Researcher: Which surface of the target, a glutathione transferase from Protostomia, does this 71-residue minibinder cover?

Target: MAQYKLTYFNGRGAAEIIRQLFVVAEKDYEDIRISGEDWPKHKAAMPFGQMPVLDVDGKKLGQSYSIARYLAKQFGTISLIH

Starting binder: QTLREKVEKALSTIRRLMREHKAMIRRLRALRAKQPPGSEVARMIEAQLDQLYDDVDSMIEIRKSLKRLLQ

Here is the predicted structure of the unmutated complex.
């Protein structure tokens, strides 16, 4: 079972559709939210210098709509919700 | 229908984001038209437009996937 970890700000923004796709698919994920105040401390450690970042079993994906397209494809092409 | 409600909310989000991106595209195209052809600013605007077009294409694919869940 894939382990998902999403890192973004506490708010809708670019991550809104990503979070909704997890809800639609009923897939568990770690929802890590960073405050705007704390962002400068984390930015240098981010693999792309930007958020959102999705970690899938240690593999890090960036670009919000690329992430969303990836998830929609993974969840939408396999009907695993019972 | 819980699944239907979740999907409809996601579709509503996608429709709003697409509208916002299309509006931004219109604004950037208008700004580009005011720049000298080939200027550095025009090239920067073109790069931003390319990104916005890619984003809209991605949202179209996400919408298709969401609609299949309602079939």
């Amino acid at each position: 079972m894939a382990q998902y970890k999403l890192t973004y700000f506490n708010g809708r923004g670019a991550a809104e559709i990503i979070r909704q796709l997890f809800v639609v698919a009923e897939k568990d994920y770690e929802d890590i939210r960073i405050s705007g105040e704390d962002w400068p401390k984390h930015k240098a450690a981010m693999p792309f210098g930007q958020m959102p970042v999705l970690d899938v079993d240690g593999k890090k994906l960036g670009q919000s709509y690329s992430i969303a397209r990836y998830l929609a494809k993974q969840f939408g092409t396999i009907s695993l919700i019972h | 229908q819980t699944l239907r409600e979740k999907v409809e909310k996601a579709l509503s989000t996608i429709r709003r984001l697409m509208r916002e991106h299309k509006a931004m595209i219109r604004r950037l195209r208008a700004l580009r038209a005011k720049q000298p052809p080939g200027s550095e600013v025009a090239r920067m605007i073109e790069a931003q437009l390319d990104q916005l077009y890619d984003d809209v294409d991605s949202m179209i694919e996400i919408r298709k996937s969401l609609k299949r869940l309602l079939q």

Modeller: Its two helices cover a mostly helical patch, where the target's hydrophobic I17, L21, V24 and A72 and aromatic Y65 lie among polar E16, Q20, E26 and R69. All structures and binding changes here are computed predictions, not observations.

Researcher: The starting binder is our reference. Say whether K6F, L17I, Q51M and E61R together hurt or help. In helix 1, K6 touches target V23 and V24 and pairs with target E26, while L17 meets target Y65. In helix 2, Q51 grazes target Q63 and E61 meets target R69.

Modeller: They hurt predicted binding badly. No reliable pose emerges, and this design alone cannot apportion blame.

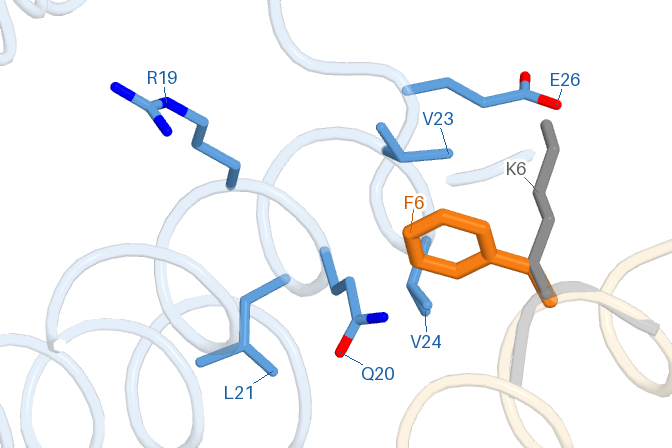
K6F overlaid on the reference pose near target V23, V24 and E26, with the old side chain gray, the new orange and target residues blue. Each close-up shows one of several predicted models, with close polar atoms joined by dashes; the text counts only contacts that most of the models share.

Researcher: Does K6F alone, replacing that same lysine, retain, exceed or fall short of the reference's binding?

Modeller: It is predicted to fall far short, again without a dependable pose. Phenylalanine cannot form the salt bridge to target E26, which may explain the loss.

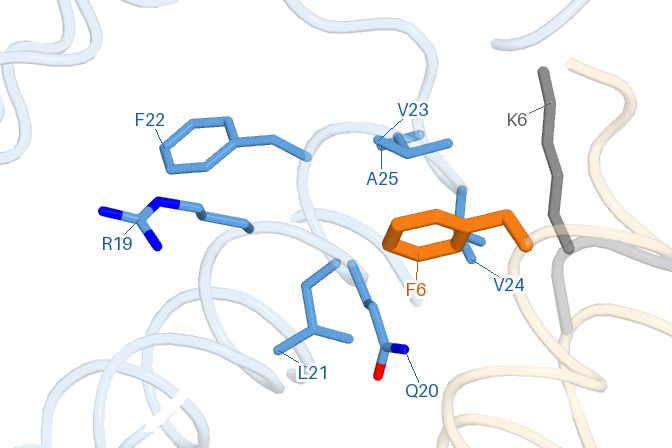
K6F overlaid on the reference pose beside target Q20, V23 and V24.

Researcher: Binder D55, in helix 2, rests against target Y65. Is D55N likely to be harmful?

Modeller: No, likely beneficial, and it becomes the reference. Asparagine keeps that contact, so the predicted gain may come from removing a charge while preserving shape.

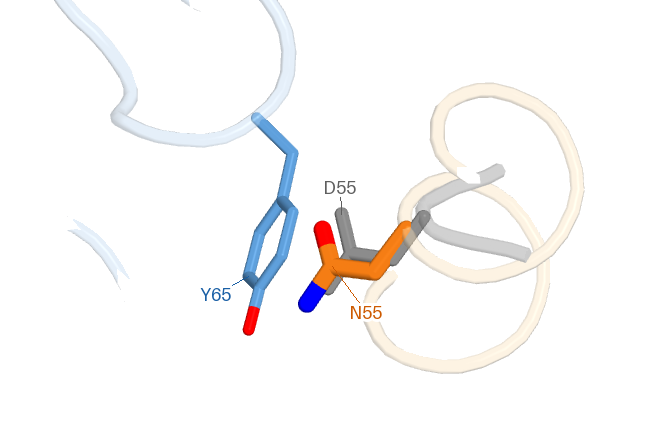
D55N beside target Y65.

Researcher: Binder V7, in helix 1, sits against target V24. Does V7F hurt or help?

Modeller: It hurts modelled binding severely, leaving no trustworthy pose. The ring is probably too bulky for valine's space.

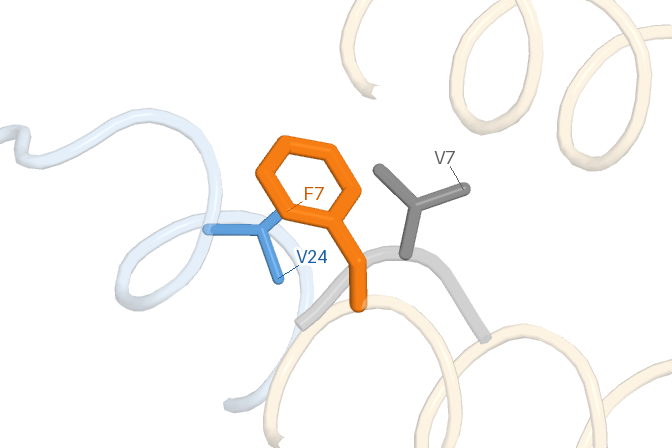
V7F beside target V24.

Researcher: Binder Q35 lies in a loop without lasting target contact. How does Q35H compare with the reference?

Modeller: It retains about the same predicted binding, presumably because histidine makes no lasting contact either. It is not carried forward.

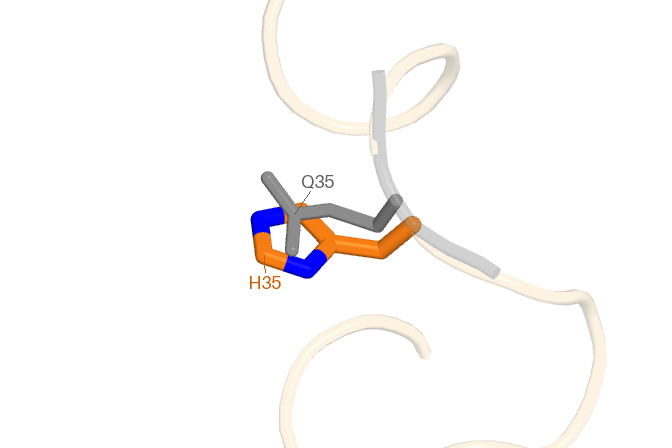
Q35H, with no target residue close enough to draw.

Researcher: In helix 1, K9 brushes target Q20, A10 brushes target I17 and Q20, R16 pairs with target E16, and L17 meets target Y65. Is combining K9P, A10S, R16K and L17E likely to be harmful?

Modeller: Yes, likely very harmful, and the binder's placement becomes uncertain. Proline may break the helix, though its effect is not isolated.

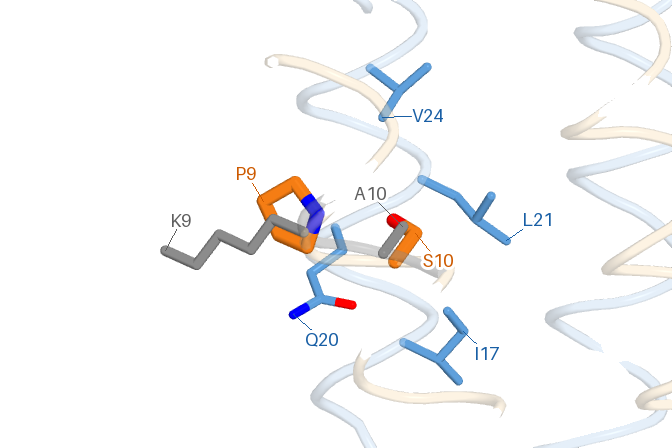
A10S and K9P near target I17, Q20, L21 and V24.

Researcher: Binder S58, in helix 2, touches target Y65 and hydrogen-bonds to target R69. Say whether S58K hurts or helps.

Modeller: It hurts greatly in the prediction, with no credible pose. With these neighbours unchanged, a long, positive side chain may be hard to accommodate beside target R69.

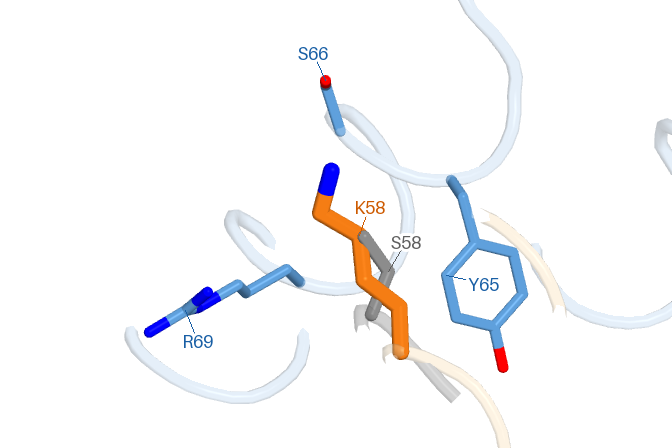
S58K near target Y65, S66 and R69.

Researcher: Binder A10 only skims target I17 and Q20. Does A10L retain, exceed or fall short of the reference's binding?

Modeller: It is expected to fall short. Leucine reaches target Q20, L21 and V24, but binder L66 loses target L21. Extra bulk here may disturb packing on the other helix.

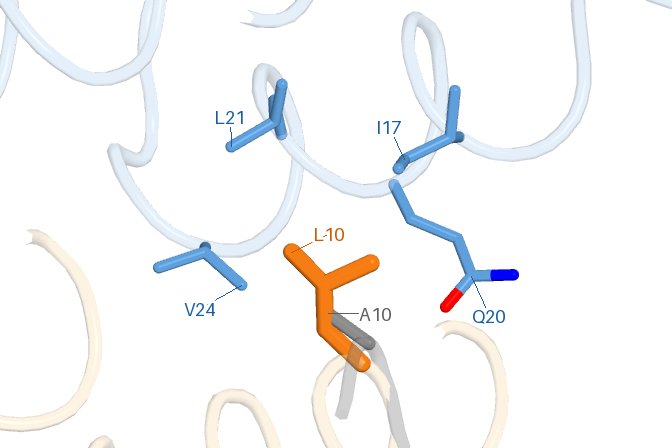
A10L among target I17, Q20, L21 and V24.

Researcher: Is combining K6Y, T13Y, I14L and S65F likely to be harmful? K6 holds target V23, V24 and E26, T13 touches target E16 and hydrogen-bonds to target Q20, I14 meets target I17, and S65, in helix 2, meets target A72.

Modeller: Yes, likely harmful. Binder Y13 spreads across target R12, E16, I17 and Q20 and bonds to target G13's backbone. Binder L14 keeps target I17, and binder F65 covers target L21, A72, F75 and G76. But the salt bridges to target E26 and E16 disappear, along with some packing by binder I62 and L66, perhaps outweighing the gains.

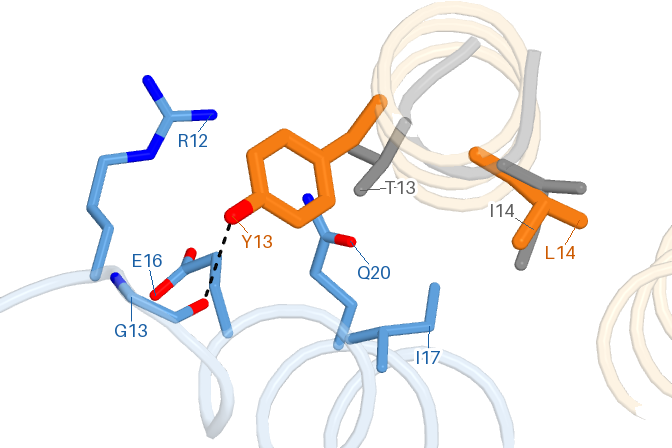
T13Y and I14L near target R12, G13, E16, I17 and Q20.

Researcher: Binder L17 leans on target Y65. Does L17K hurt or help?

Modeller: It helps predicted binding and joins D55N in the reference. Lysine still lies against target Y65, so the contacts don't explain the gain.

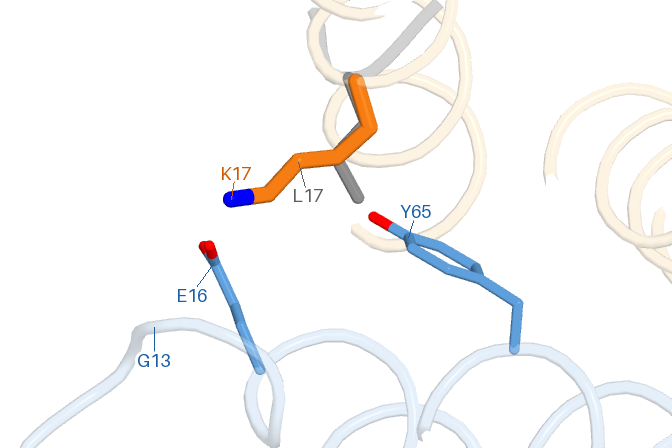
L17K near target G13, E16 and Y65.

Researcher: How does a design with K17D, S58K, I62V and S65F compare? K17 touches target Y65, S58 target Y65 and R69, I62 target A68, R69 and A72, and S65 target A72.

Modeller: It exceeds the reference's predicted binding and replaces it. Binder D17 hydrogen-bonds to target Y65, and binder K58 to target S66, despite the like charge of target R69 nearby. Binder V62 reaches target L21, while binder F65 covers target L21, A72, F75 and G76. S58K was damaging alone, so its new neighbours may accommodate it or offset its cost.

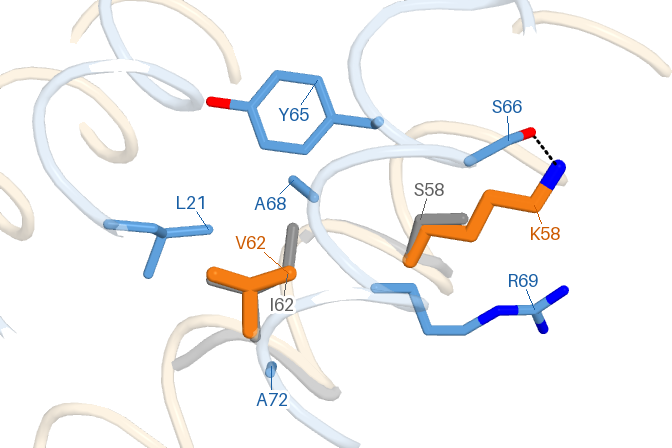
I62V and S58K near target L21, Y65, S66, A68 and R69.

Researcher: Is combining A10L, I14K, D17E and V62Q likely to be harmful? A10 now touches target Q20, I14 target I17 and Y65, and V62 target L21, A68 and R69, while D17 bonds to target Y65.

Modeller: Yes, likely very harmful, with no settled pose. Putting lysine and glutamine into hydrophobic packing is a plausible cause, and A10L was already unfavorable alone.

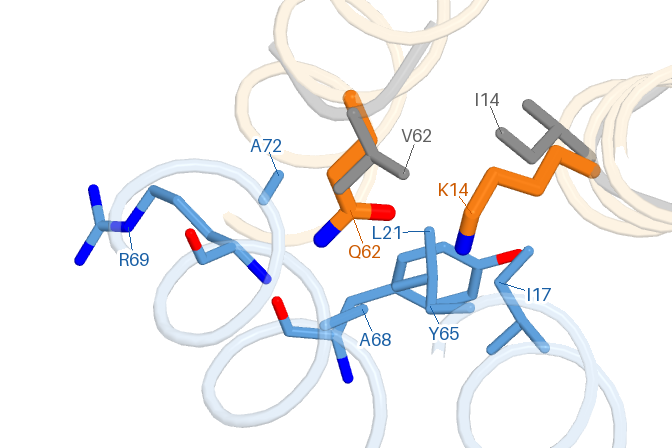
V62Q and I14K overlaid on the reference pose near target I17, L21, Y65 and A68.

Researcher: Say whether D17F, K58D, V62I and F65S together hurt or help. D17 and K58 hydrogen-bond to target Y65 and S66 respectively, while V62 and F65 share target L21.

Modeller: They hurt computed binding sharply. Binder F17 touches target I17 and Y65, and binder D58 gains a salt bridge to target R69. That apparently cannot repay losing those hydrogen bonds and the packing on target L21, F75 and G76.

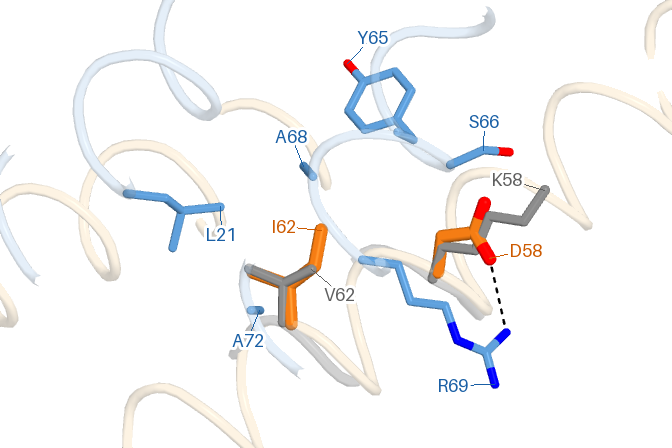
V62I and K58D near target L21, Y65, S66 and R69.

Researcher: Does a design with K6V, A10T, M59Y and L69W retain the reference's binding? K6 holds target V23, V24 and E26, and A10 meets target Q20. In helix 2, M59 touches target Y65 and L69 grazes target V24.

Modeller: It is predicted to fall far short, with no reliable placement. Losing the lysine's salt bridge may contribute, as may crowding by the new rings.

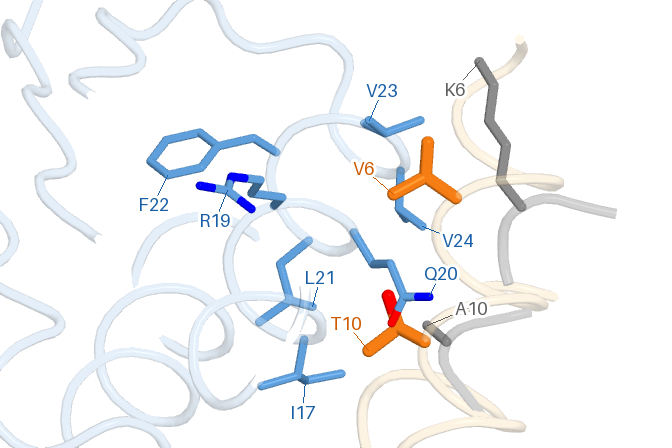
K6V and A10T overlaid on the reference pose near target I17, Q20, V23 and V24.

Researcher: Binder D17 rests on target Y65 and hydrogen-bonds to it. Is D17W likely to be harmful?

Modeller: Yes, likely harmful. Tryptophan touches target A14, E16, I17 and Y65, but the hydrogen bond goes, and binder K6 loses target V24 and E26. The large ring may shift helix 1.

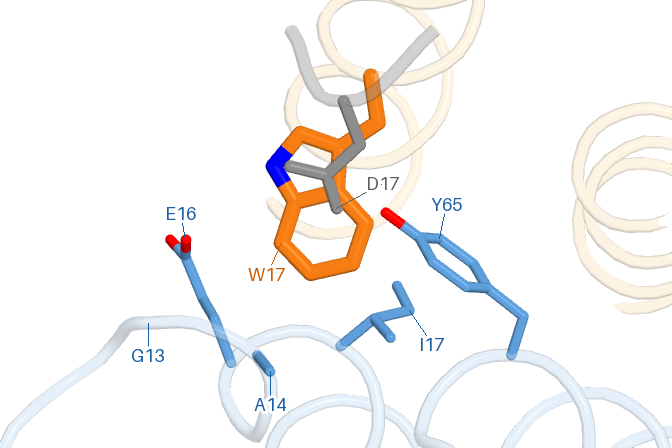
D17W near target A14, E16, I17 and Y65.

Researcher: Do A10L, R16M, E61Q and F65L together hurt or help? A10 touches target Q20, R16 and E61 form salt bridges with target E16 and R69, and F65 covers target L21, A72, F75 and G76.

Modeller: They hurt predicted binding heavily. Binder L10 gains packing, but binder M16 has no stable contact, binder Q61 trades its salt bridge for a hydrogen bond, and binder L65 keeps only target A72. These losses probably add up.

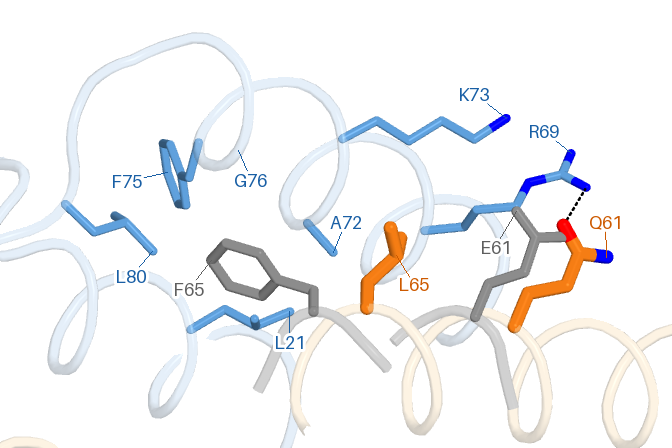
F65L and E61Q near target L21, R69, A72, F75 and G76.

Researcher: Which design is best overall?

Modeller: The one carrying L17D, D55N, S58K, I62V and S65F. Its interface is confidently modelled, and it is predicted to bind far better than the start.

Final binder: QTLREKVEKALSTIRRDMREHKAMIRRLRALRAKQPPGSEVARMIEAQLDQLYDNVDKMIEVRKFLKRLLQ

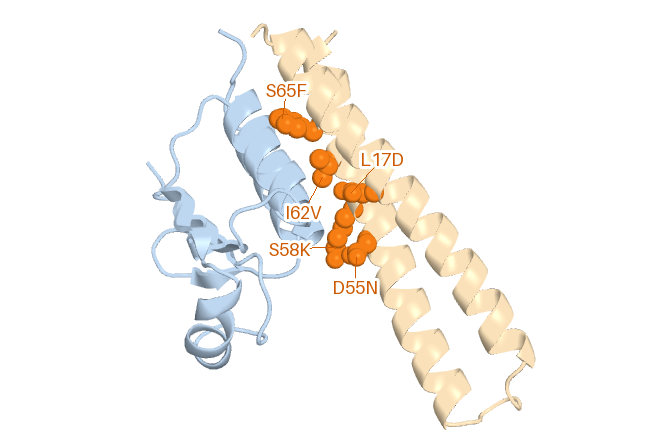
The final complex, with the target pale blue, the binder pale orange and side chains that differ from the start as orange spheres.

Researcher: What does this target want from a binder?

Modeller: The predictions favor closely fitted hydrophobic packing supported by salt bridges: binder K6, R16 and E61 paired with target E26, E16 and R69. They favor compact side chains at binder positions 7 and 10, with binder I14, M59, V62, L66 and an aromatic F65 covering the surface around target I17, L21, Y65 and F75. Binder T13, D17 and K58 supply hydrogen bonds to target Q20, Y65 and S66, and neutral asparagine beats aspartate at binder position 55. Binder D17, K58, V62 and F65 are supported as a set, so they are best kept together.

The predictions disfavor replacing binder K6, adding bulk at binder positions 7 or 10, placing a large ring at binder position 17, or introducing S58K alone. Less directly, they argue against proline in helix 1 and polar residues at binder positions 14 and 62. Added contacts tend not to pay when they cost the existing salt bridges.